# Changes to a minibinder for an adenine-specific methyltransferase

The target is an adenine-specific methyltransferase from *Fimbriiglobus ruber*, possibly a single domain of it.

Target sequence: MGEPAYHQFLTSALGAAVTHLRPGGAFYVWHADLHGLTVRAACGDAGLTVRQCLVWVKPGLVLGRQDYHWRHEPCLYGWADGAAHTWLGDRSQTTVLEFGKPAKNADHPTMKPVDLFAYLIATRAPRVGPSLTRSAGPGPL

Starting binder sequence: MSDDDADELARALGYIVIEDGYRLAAPNPKFEIRHASSDELPEIELLVNDDVVLRIYVPKGDAPAKELRRDLLKVFKAYAEAIEAAQ

Predicted complex (target, then binder):
């Protein structure tokens, strides 16, 4: 696979994503570790400001030909310029994300676990609703 | 644009519509786009030979998933053509 073609592809794909982001809208760009330099460069060329790199620690091994079995996936995180972003996480969140159930997703290792996405949604859910109360407990506010 | 319009665009570009995604008919390499079936998880994965080459998650409300999906069909097709031309 040609790295210049991959870089151009990523720049085009991320550029398309940027045109659809609301101001302050968040993005999470997941990539294979070996492509990290190219993905970061493409983010910059597309006008995305990468704020942090997150690391998803997978529940199980990804078998391969490498000396160390893969068990993580990097994620570039940021938000679009033009407005304040929403952050509902407390001050204890870290860049290392340990989510997923062992073994149940072994047949499809590229799928993200539901609890990982639920976590990401919870840090960004600006809506006030029945499942997101301001310490009011069960029942109407 | 409706989901039917996105499927029609995909077919015009040479994709086969599959469950929760699209696959280019060309057999080698295999190019697939997969997306969540739920509006709650607008994750899009682009795969070459089952390796994810790009995965984007944009929380619901931050971008319209259908418009992004249509643009990515075009971009990924162009990538597949560039790879084939280099062989």
């Amino acid at each position: 696979m040609g790295e210049p073609a991959y870089h151009q592809f990523l720049t085009s794909a991320l550029g398309a994503a940027v045109t659809h982001l609301r101001p302050g809208g968040a993005f999470y760009v997941w990539h294979a570790d070996l492509h990290g330099l190219t993905v970061r460069a493409a983010c910059g060329d597309a006008g995305l400001t990468v704020r942090q790199c997150l690391v998803w620690v997978k529940p199980g091994l990804v078998l391969g030909r490498q000396d160390y079995h893969w068990r993580h996936e990097p994620c570039l995180y940021g938000w679009a310029d033009g407005a304040a972003h929403t952050w509902l996480g407390d001050r204890s969140q870290t860049t290392v994300l340990e989510f997923g159930k062992p073994a149940k997703n072994a047949d499809h290792p590229t799928m993200k676990p539901v609890d990982l996405f639920a976590y990401l949604i919870a840090t960004r859910a600006p809506r006030v609703g029945p499942s997101l109360t301001r310490s009011a407990g069960p029942g109407p506010l | 644009m409706s989901d039917d319009d996105a499927d029609e665009l995909a077919r015009a570009l040479g994709y086969i519509v599959i469950e929760d995604g699209y696959r280019l008919a060309a057999p080698n390499p295999k190019f697939e786009i997969r997306h969540a079936s739920s509006d709650e998880l607008p994750e899009i994965e682009l795969l070459v030979n089952d390796d994810v080459v790009l995965r984007i998650y944009v929380p619901k409300g931050d971008a319209p998933a259908k418009e992004l999906r249509r643009d990515l069909l075009k971009v990924f097709k162009a990538y597949a053509e560039a790879i084939e031309a280099a062989q």

Every structure and binding effect described here is predicted by computation, not measured.

## Y57F/D71F/F76L

The Y57F/D71F/F76L mutant probably binds far less strongly than the starting design. In that design, binder Tyr57 pairs its strand backbone with target Tyr28 and lies against Phe117 and Leu120. On the binder's second helix, Asp71 hydrogen-bonds to target His20 and Phe76 meets target Phe9. The changes remove a hydroxyl, a hydrogen-bonding carboxylate and an aromatic ring, but the mutant cannot be placed reliably, and their effects are inseparable.

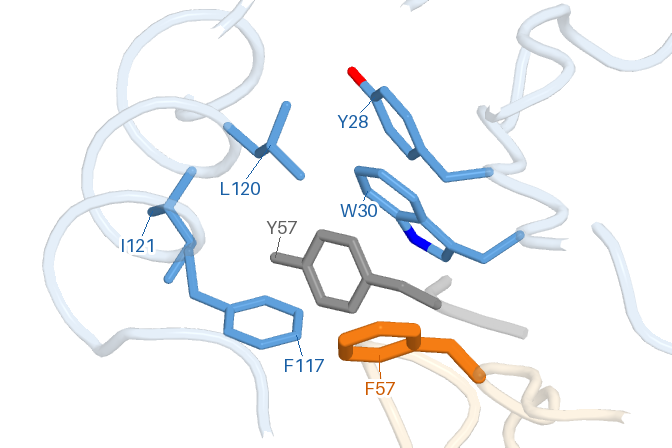
Y57F overlaid on the earlier pose near target Tyr28, Phe117 and Leu120, with the old side chain gray, the new one orange and target residues blue. Each close-up shows one of several predicted models, with close polar atoms joined by dashes; only those that persist from model to model count as bonds in the text.

## I56S/E67T

Mutant I56S/E67T shows a large predicted loss in affinity. Binder Ile56, on the pairing strand, only grazes target Leu14, Ala17 and Tyr28, while helical Glu67 rests against target His20. No dependable pose emerges. These modest contacts hardly explain the loss, although a small polar serine might leave nonpolar space unfilled.

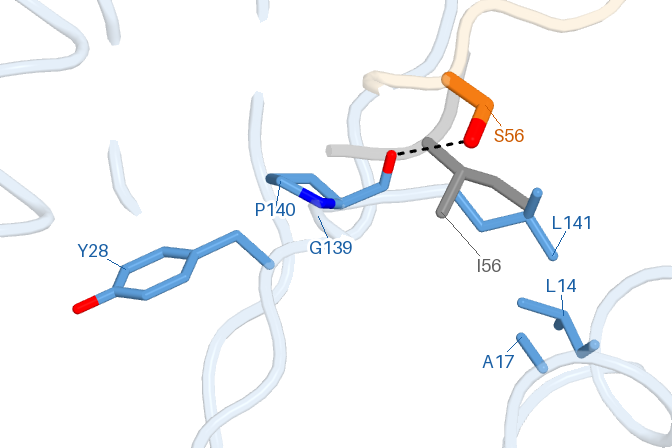
I56S near target Leu14, Ala17 and Tyr28.

## L54P/R55F/L68E

It seems from the prediction that L54P/R55F/L68E binds much more weakly than the starting design. Binder Leu54 ordinarily contacts target Phe9 and Leu10, Arg55 pairs backbones with target Trp30, and Leu68 covers target Ala17 and His20. The mutant's position is unresolved. Proline may distort the strand, and glutamate brings charge to a largely nonpolar contact, but neither is tested alone.

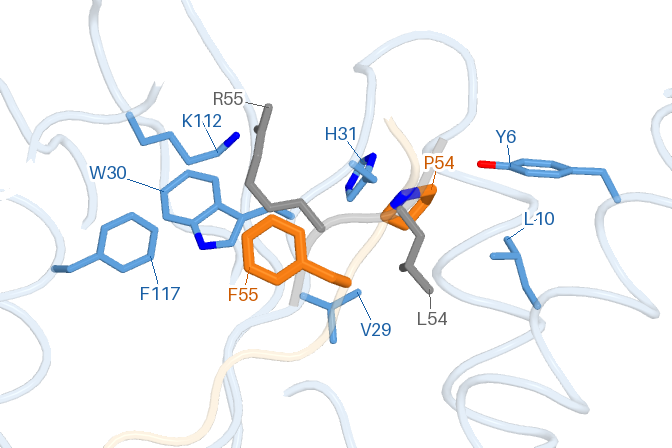
R55F and L54P near target Leu10, Trp30 and Lys112.

## E45S/R55Q

The predicted binding of E45S/R55Q is judged better than that of the starting design. Binder Arg55 forms a salt bridge with target Glu73 but sits close to the like charge of target Lys112. Gln55 retains the backbone pairing and side-chain contact with Trp30, gives up the salt bridge, and hydrogen-bonds to Lys112 and the backbone of target Thr110. Replacing repulsion with hydrogen bonds plausibly helps, though binder Ser45 may contribute: it brushes Thr110, where Glu45 has no lasting contact. Both changes are carried forward in what is now the best design so far.

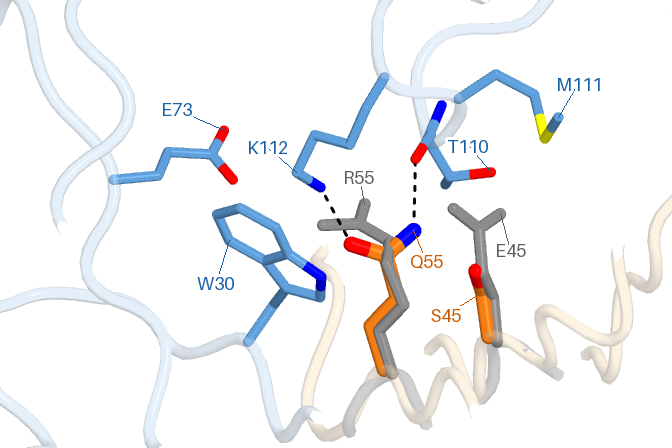
R55Q and E45S near target Trp30, Glu73, Thr110 and Lys112.

## Q55P/Y57I/E67S

For Q55P/Y57I/E67S, the computed verdict is strongly destabilizing for binding. The changes replace both binder residues that pair backbones with target Trp30 and Tyr28, and shorten Glu67 beside target His20. No trustworthy complex results. Proline lacks both a backbone NH and glutamine's side-chain amide, making position 55 a likely, though unproven, cause.

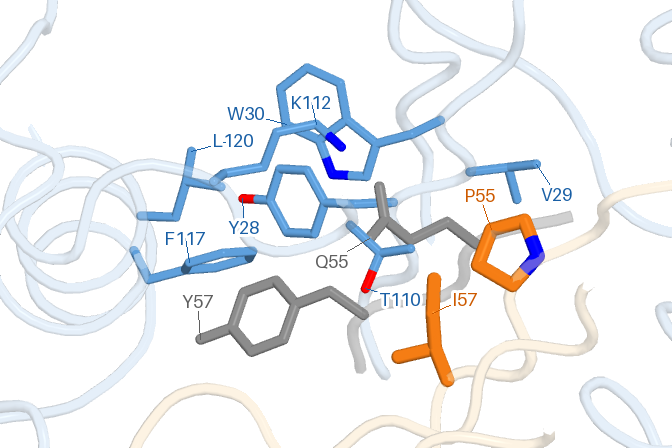
Y57I and Q55P overlaid on the earlier pose near target Tyr28, Trp30 and Lys112.

## L54M/Y79F

We would expect L54M/Y79F to bind far more weakly than the best design so far. Binder Met54 keeps target Phe9 but exchanges Leu10 for Ala13, Leu14 and Thr133. Phe79, on the binder's second helix, retains tyrosine's contacts with target Ala5, Tyr6 and Phe9 and adds Met1. The pose shifts, and binder Glu67 leaves target His20. The new contacts may reflect a displaced binder more than a closer fit.

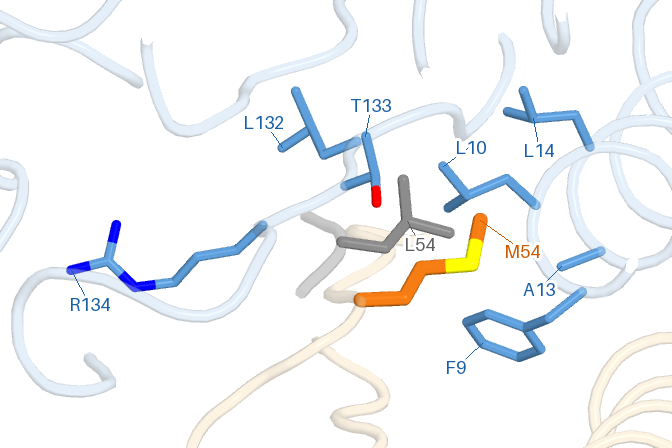
L54M near target Phe9, Leu10, Ala13, Leu14 and Thr133.

## E40D/L54Y/A63Y

The E40D/L54Y/A63Y mutant probably binds far less strongly than the best design so far. Binder Glu40 only skims target Ile121, Leu54 lies against target Phe9 and Leu10, and Ala63 sits in a loop against target His20 and Leu21. With no credible pose, crowding by a tyrosine, perhaps in place of the small alanine, remains a conjecture.

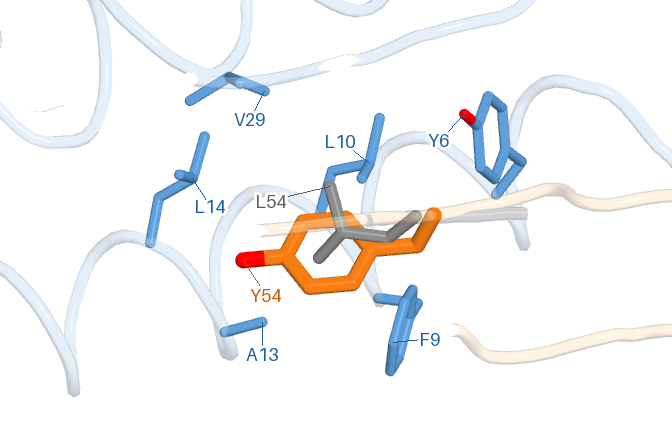
L54Y near target Phe9, Leu10, Ala13 and Leu14.

## L41W/L54N/I56R

Mutant L41W/L54N/I56R suffers a large computed loss in affinity, and its placement is uncertain. It enlarges the binder's loop residue 41, which contacts target Phe117 and Ile121. It also puts an amide at position 54, by target Phe9 and Leu10, and a charge at 56, near target Leu14 and Tyr28. These mostly nonpolar surroundings may compensate poorly for the water that such groups must shed.

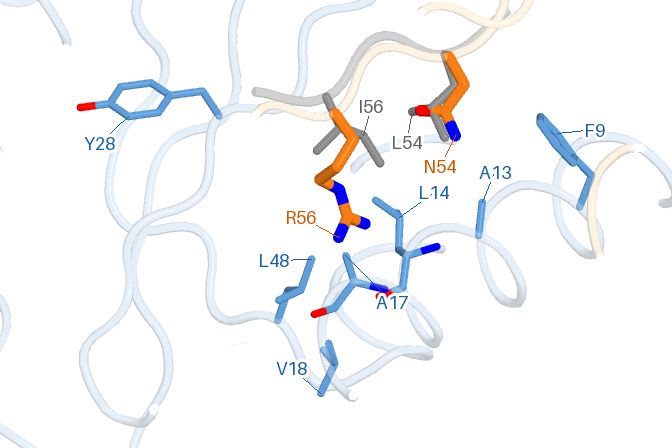
L54N and I56R overlaid on the earlier pose near target Phe9, Leu14 and Tyr28.

## E67S/Y79W

In the model, E67S/Y79W appears to bind much less strongly than the best design so far. Binder Ser67 scarcely reaches target His20. Trp79 keeps target Tyr6 and Phe9 but trades Ala5 for Met1, and binder Asp71 gains target Ala16. The larger ring may fit poorly, but these small rearrangements do not account for so large a loss.

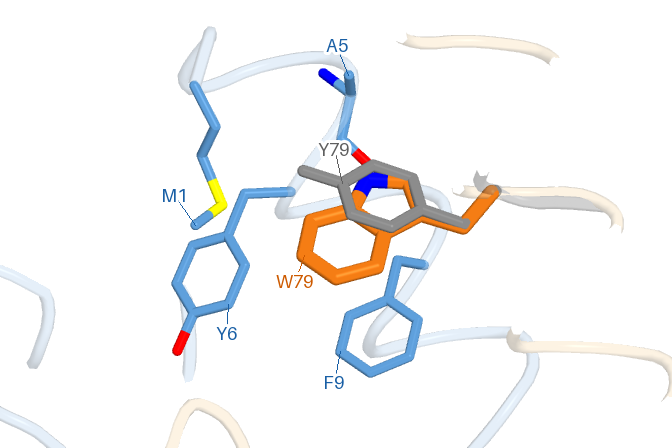
Y79W near target Met1, Ala5, Tyr6 and Phe9.

## I56L/P59F/G61E

Against the best design so far, the modelled binding of I56L/P59F/G61E is judged better. Binder Leu56 settles against target Val29, whereas isoleucine makes only glancing contacts. In the following loop, Phe59 keeps proline's contacts with target Tyr28 and Arg124 and exchanges Ala26 for Ile121. Glu61 preserves glycine's backbone hydrogen bond to target Arg22.

Elsewhere, binder Glu40, Leu41 and Tyr57 gain target Ile121, Leu120 and Trp30, respectively, while Glu67 loses His20. Fuller coverage of this hydrophobic surface is a reasonable explanation, though no single change can be credited. All three are carried forward.

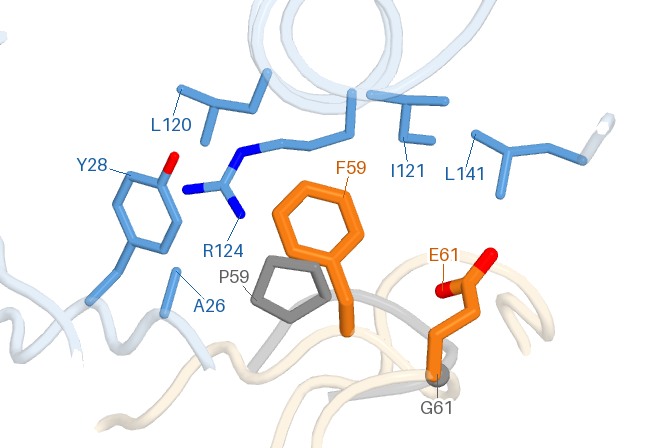
P59F and G61E with target Ala26, Tyr28, Ile121 and Arg124.

## L41I/Y57M/P64L

For L41I/Y57M/P64L, the predicted effect on binding is roughly neutral, and the changes are not kept. Binder Ile41 holds target Phe117 but loses Leu120 and Ile121. Met57 maintains the backbone pairing and contacts with target Tyr28, Phe117 and Leu120, losing Trp30 and Lys112. Loop residue Leu64 has less contact with target His20 than proline does. Binder Glu40 and Ala63 also lose contacts, perhaps offset as Val58 reaches target Leu21 and Asp71 reaches Ala16. Position 57 apparently need not be aromatic.

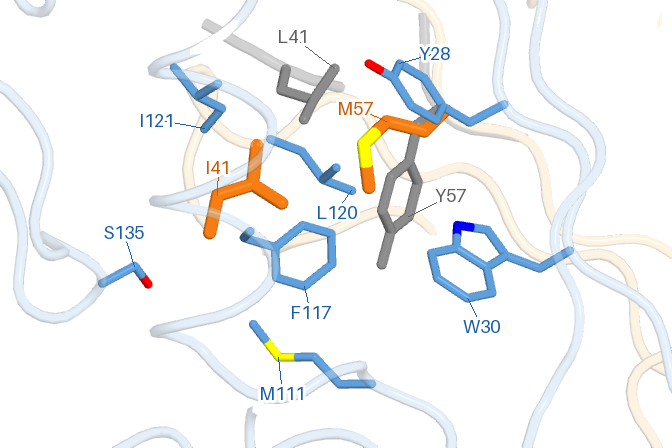
Y57M and L41I near target Tyr28, Trp30, Phe117 and Leu120.

## L41I/L54E/F59R

For L41I/L54E/F59R, we would expect binding far weaker than that of the best design so far. Binder Ile41 contacts target Val114 and Phe117 but loses Leu120 and Ile121. Glu54 still meets target Phe9 and Leu10, now bringing a charge to them. Arg59 loses target Tyr28 and Ile121, retaining only the like-charged Arg124. Since L41I is tolerated in the preceding mutant, the two new charges are the likelier causes.

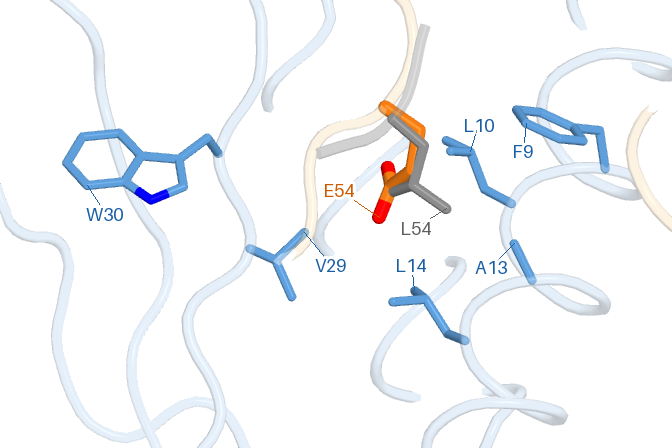
L54E near target Phe9 and Leu10.

## D39E/R69I

The D39E/R69I mutant probably binds about as strongly as the best design so far, which stays in place. Neither binder position, 39 in a loop or 69 in the second helix, touches the target consistently before or after the change. Binder Pro64 loses target His20 at no evident cost.

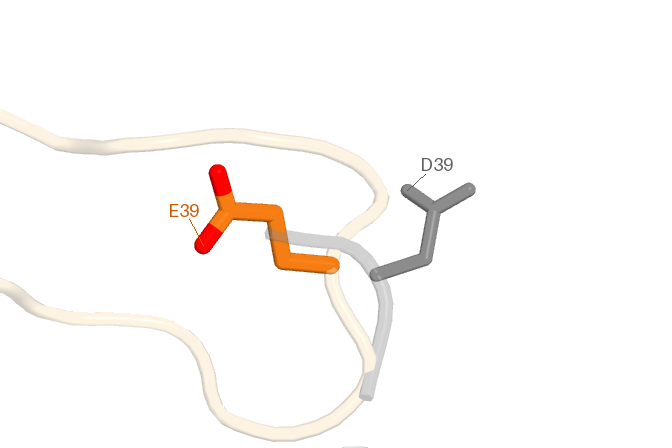
D39E, with no target residue close enough to be drawn.

## Q55R/F59P/E61S

Mutant Q55R/F59P/E61S shows a predicted loss in affinity. Binder Arg55 recovers the salt bridge to target Glu73 but forfeits the hydrogen bonds to Thr110 and Lys112. Pro59 trades target Ile121 for Ala26. Ser61 keeps the backbone bond to target Arg22, although binder Asp62 loses its salt bridge to that residue, and Glu40 and Leu41 also shed contacts. The result supports the earlier gains without separating them.

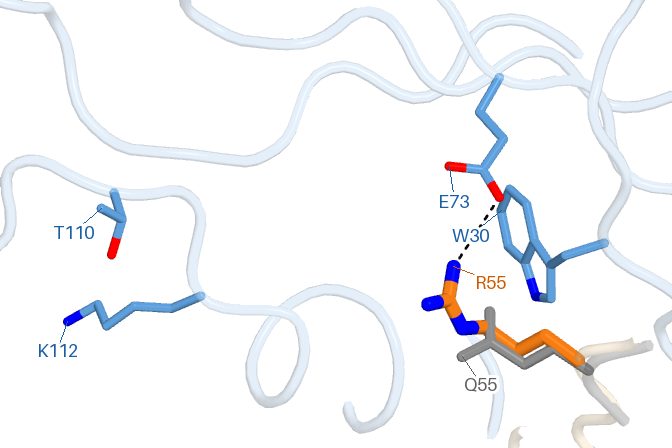
Q55R near target Trp30, Glu73, Thr110 and Lys112.

## L47F/F59E/Y79I

It seems from the computation that L47F/F59E/Y79I binds far less strongly than the best design so far. Binder Leu47, on a strand beside target Thr110, is enlarged. Two binder rings disappear: Phe59 against target Tyr28, Ile121 and Arg124, and Tyr79 against target Ala5, Tyr6 and Phe9. No reliable arrangement is found. Glutamate could in principle pair with Arg124, but would probably replace the ring's nonpolar contacts poorly.

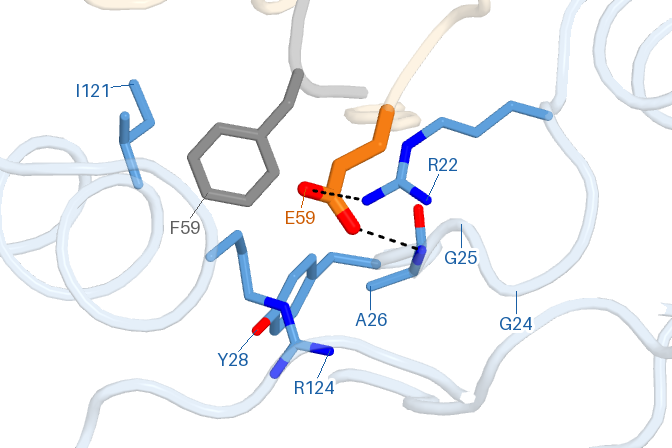
F59E near target Tyr28, Ile121 and Arg124.

## L54Y/Y57L

The computed binding of L54Y/Y57L is judged about equivalent to that of the best design so far, and the changes are not adopted. Binder Tyr54 keeps target Phe9 and Leu10, adds Ala13 and Leu14, and hydrogen-bonds to the Ala13 backbone. Leu57 preserves the strand pairing and contacts with target Tyr28 and Phe117 but loses Trp30, Lys112 and Leu120. Gains and losses may cancel. Because tyrosine fits at position 54 here, the predicted loss in E40D/L54Y/A63Y may stem from the other changes or the earlier background.

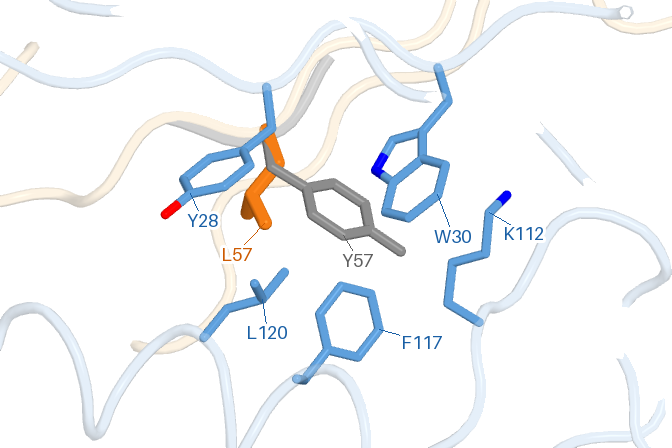
Y57L near target Tyr28, Trp30, Lys112, Phe117 and Leu120.

## L46G/L72Y

For L46G/L72Y, the predicted verdict is strongly destabilizing for binding. Binder Leu46 normally contacts target Phe9 from a strand, and helical Leu72 contacts target Ala13. The mutant has no well-defined pose. Glycine may leave a cavity and loosen the strand, while tyrosine may crowd the target helix.

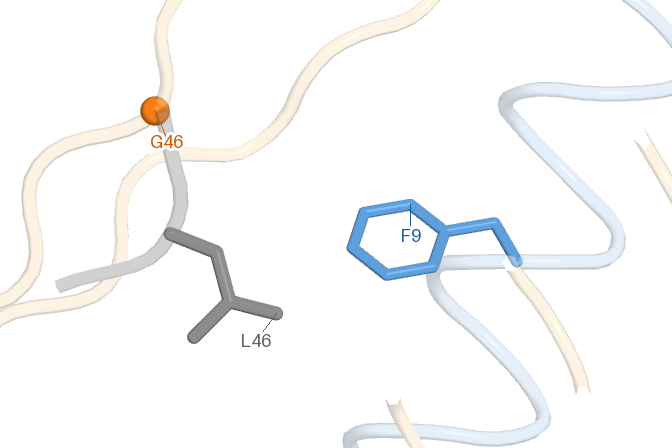
L46G overlaid on the earlier pose near target Phe9.

## What the predictions favor

The best design overall is E45S/R55Q/I56L/P59F/G61E. It is predicted to bind far better than the starting design, with a confidently modelled interface.

Final binder sequence: MSDDDADELARALGYIVIEDGYRLAAPNPKFEIRHASSDELPEISLLVNDDVVLQLYVFKEDAPAKELRRDLLKVFKAYAEAIEAAQ

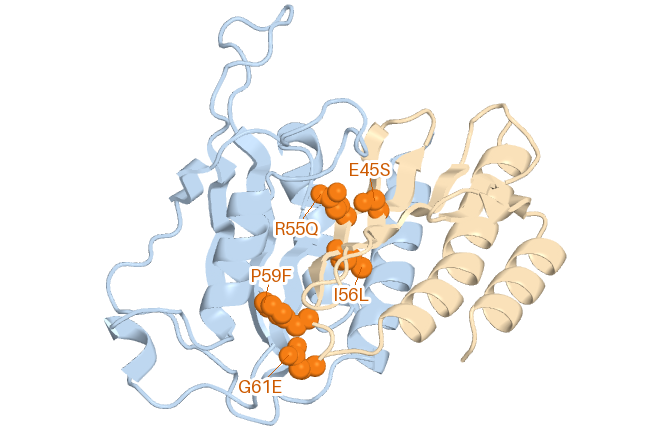
The final complex, with the target pale blue, the binder pale orange and side chains that differ from the start as orange spheres.

The predictions favor a binder strand that pairs with target Trp30 and Tyr28 through positions 55 and 57. Glutamine suits position 55, offering hydrogen bonds to target Thr110 and Lys112. Position 57 accepts tyrosine or, alongside other changes, methionine or leucine. The preferred combination places Leu56 against target Val29, and Leu41 and Phe59 on the surface formed by target Tyr28, Phe117, Leu120 and Ile121.

Around target Phe9 and Ala13, the favored binder retains Leu46, Leu72, Val75, Phe76 and Tyr79, with leucine or possibly tyrosine at 54. Between these regions, binder residues 61 and 62 hydrogen-bond to target Arg22, while Ala63, Leu68 and Asp71 engage target His20.

Although drawn from combined changes, the predictions argue against proline in the pairing strand, charge at binder positions 54, 56, 59 or 68, small or polar replacements at 46 and 56, bulky rings at 63 and 72, and replacing Tyr79.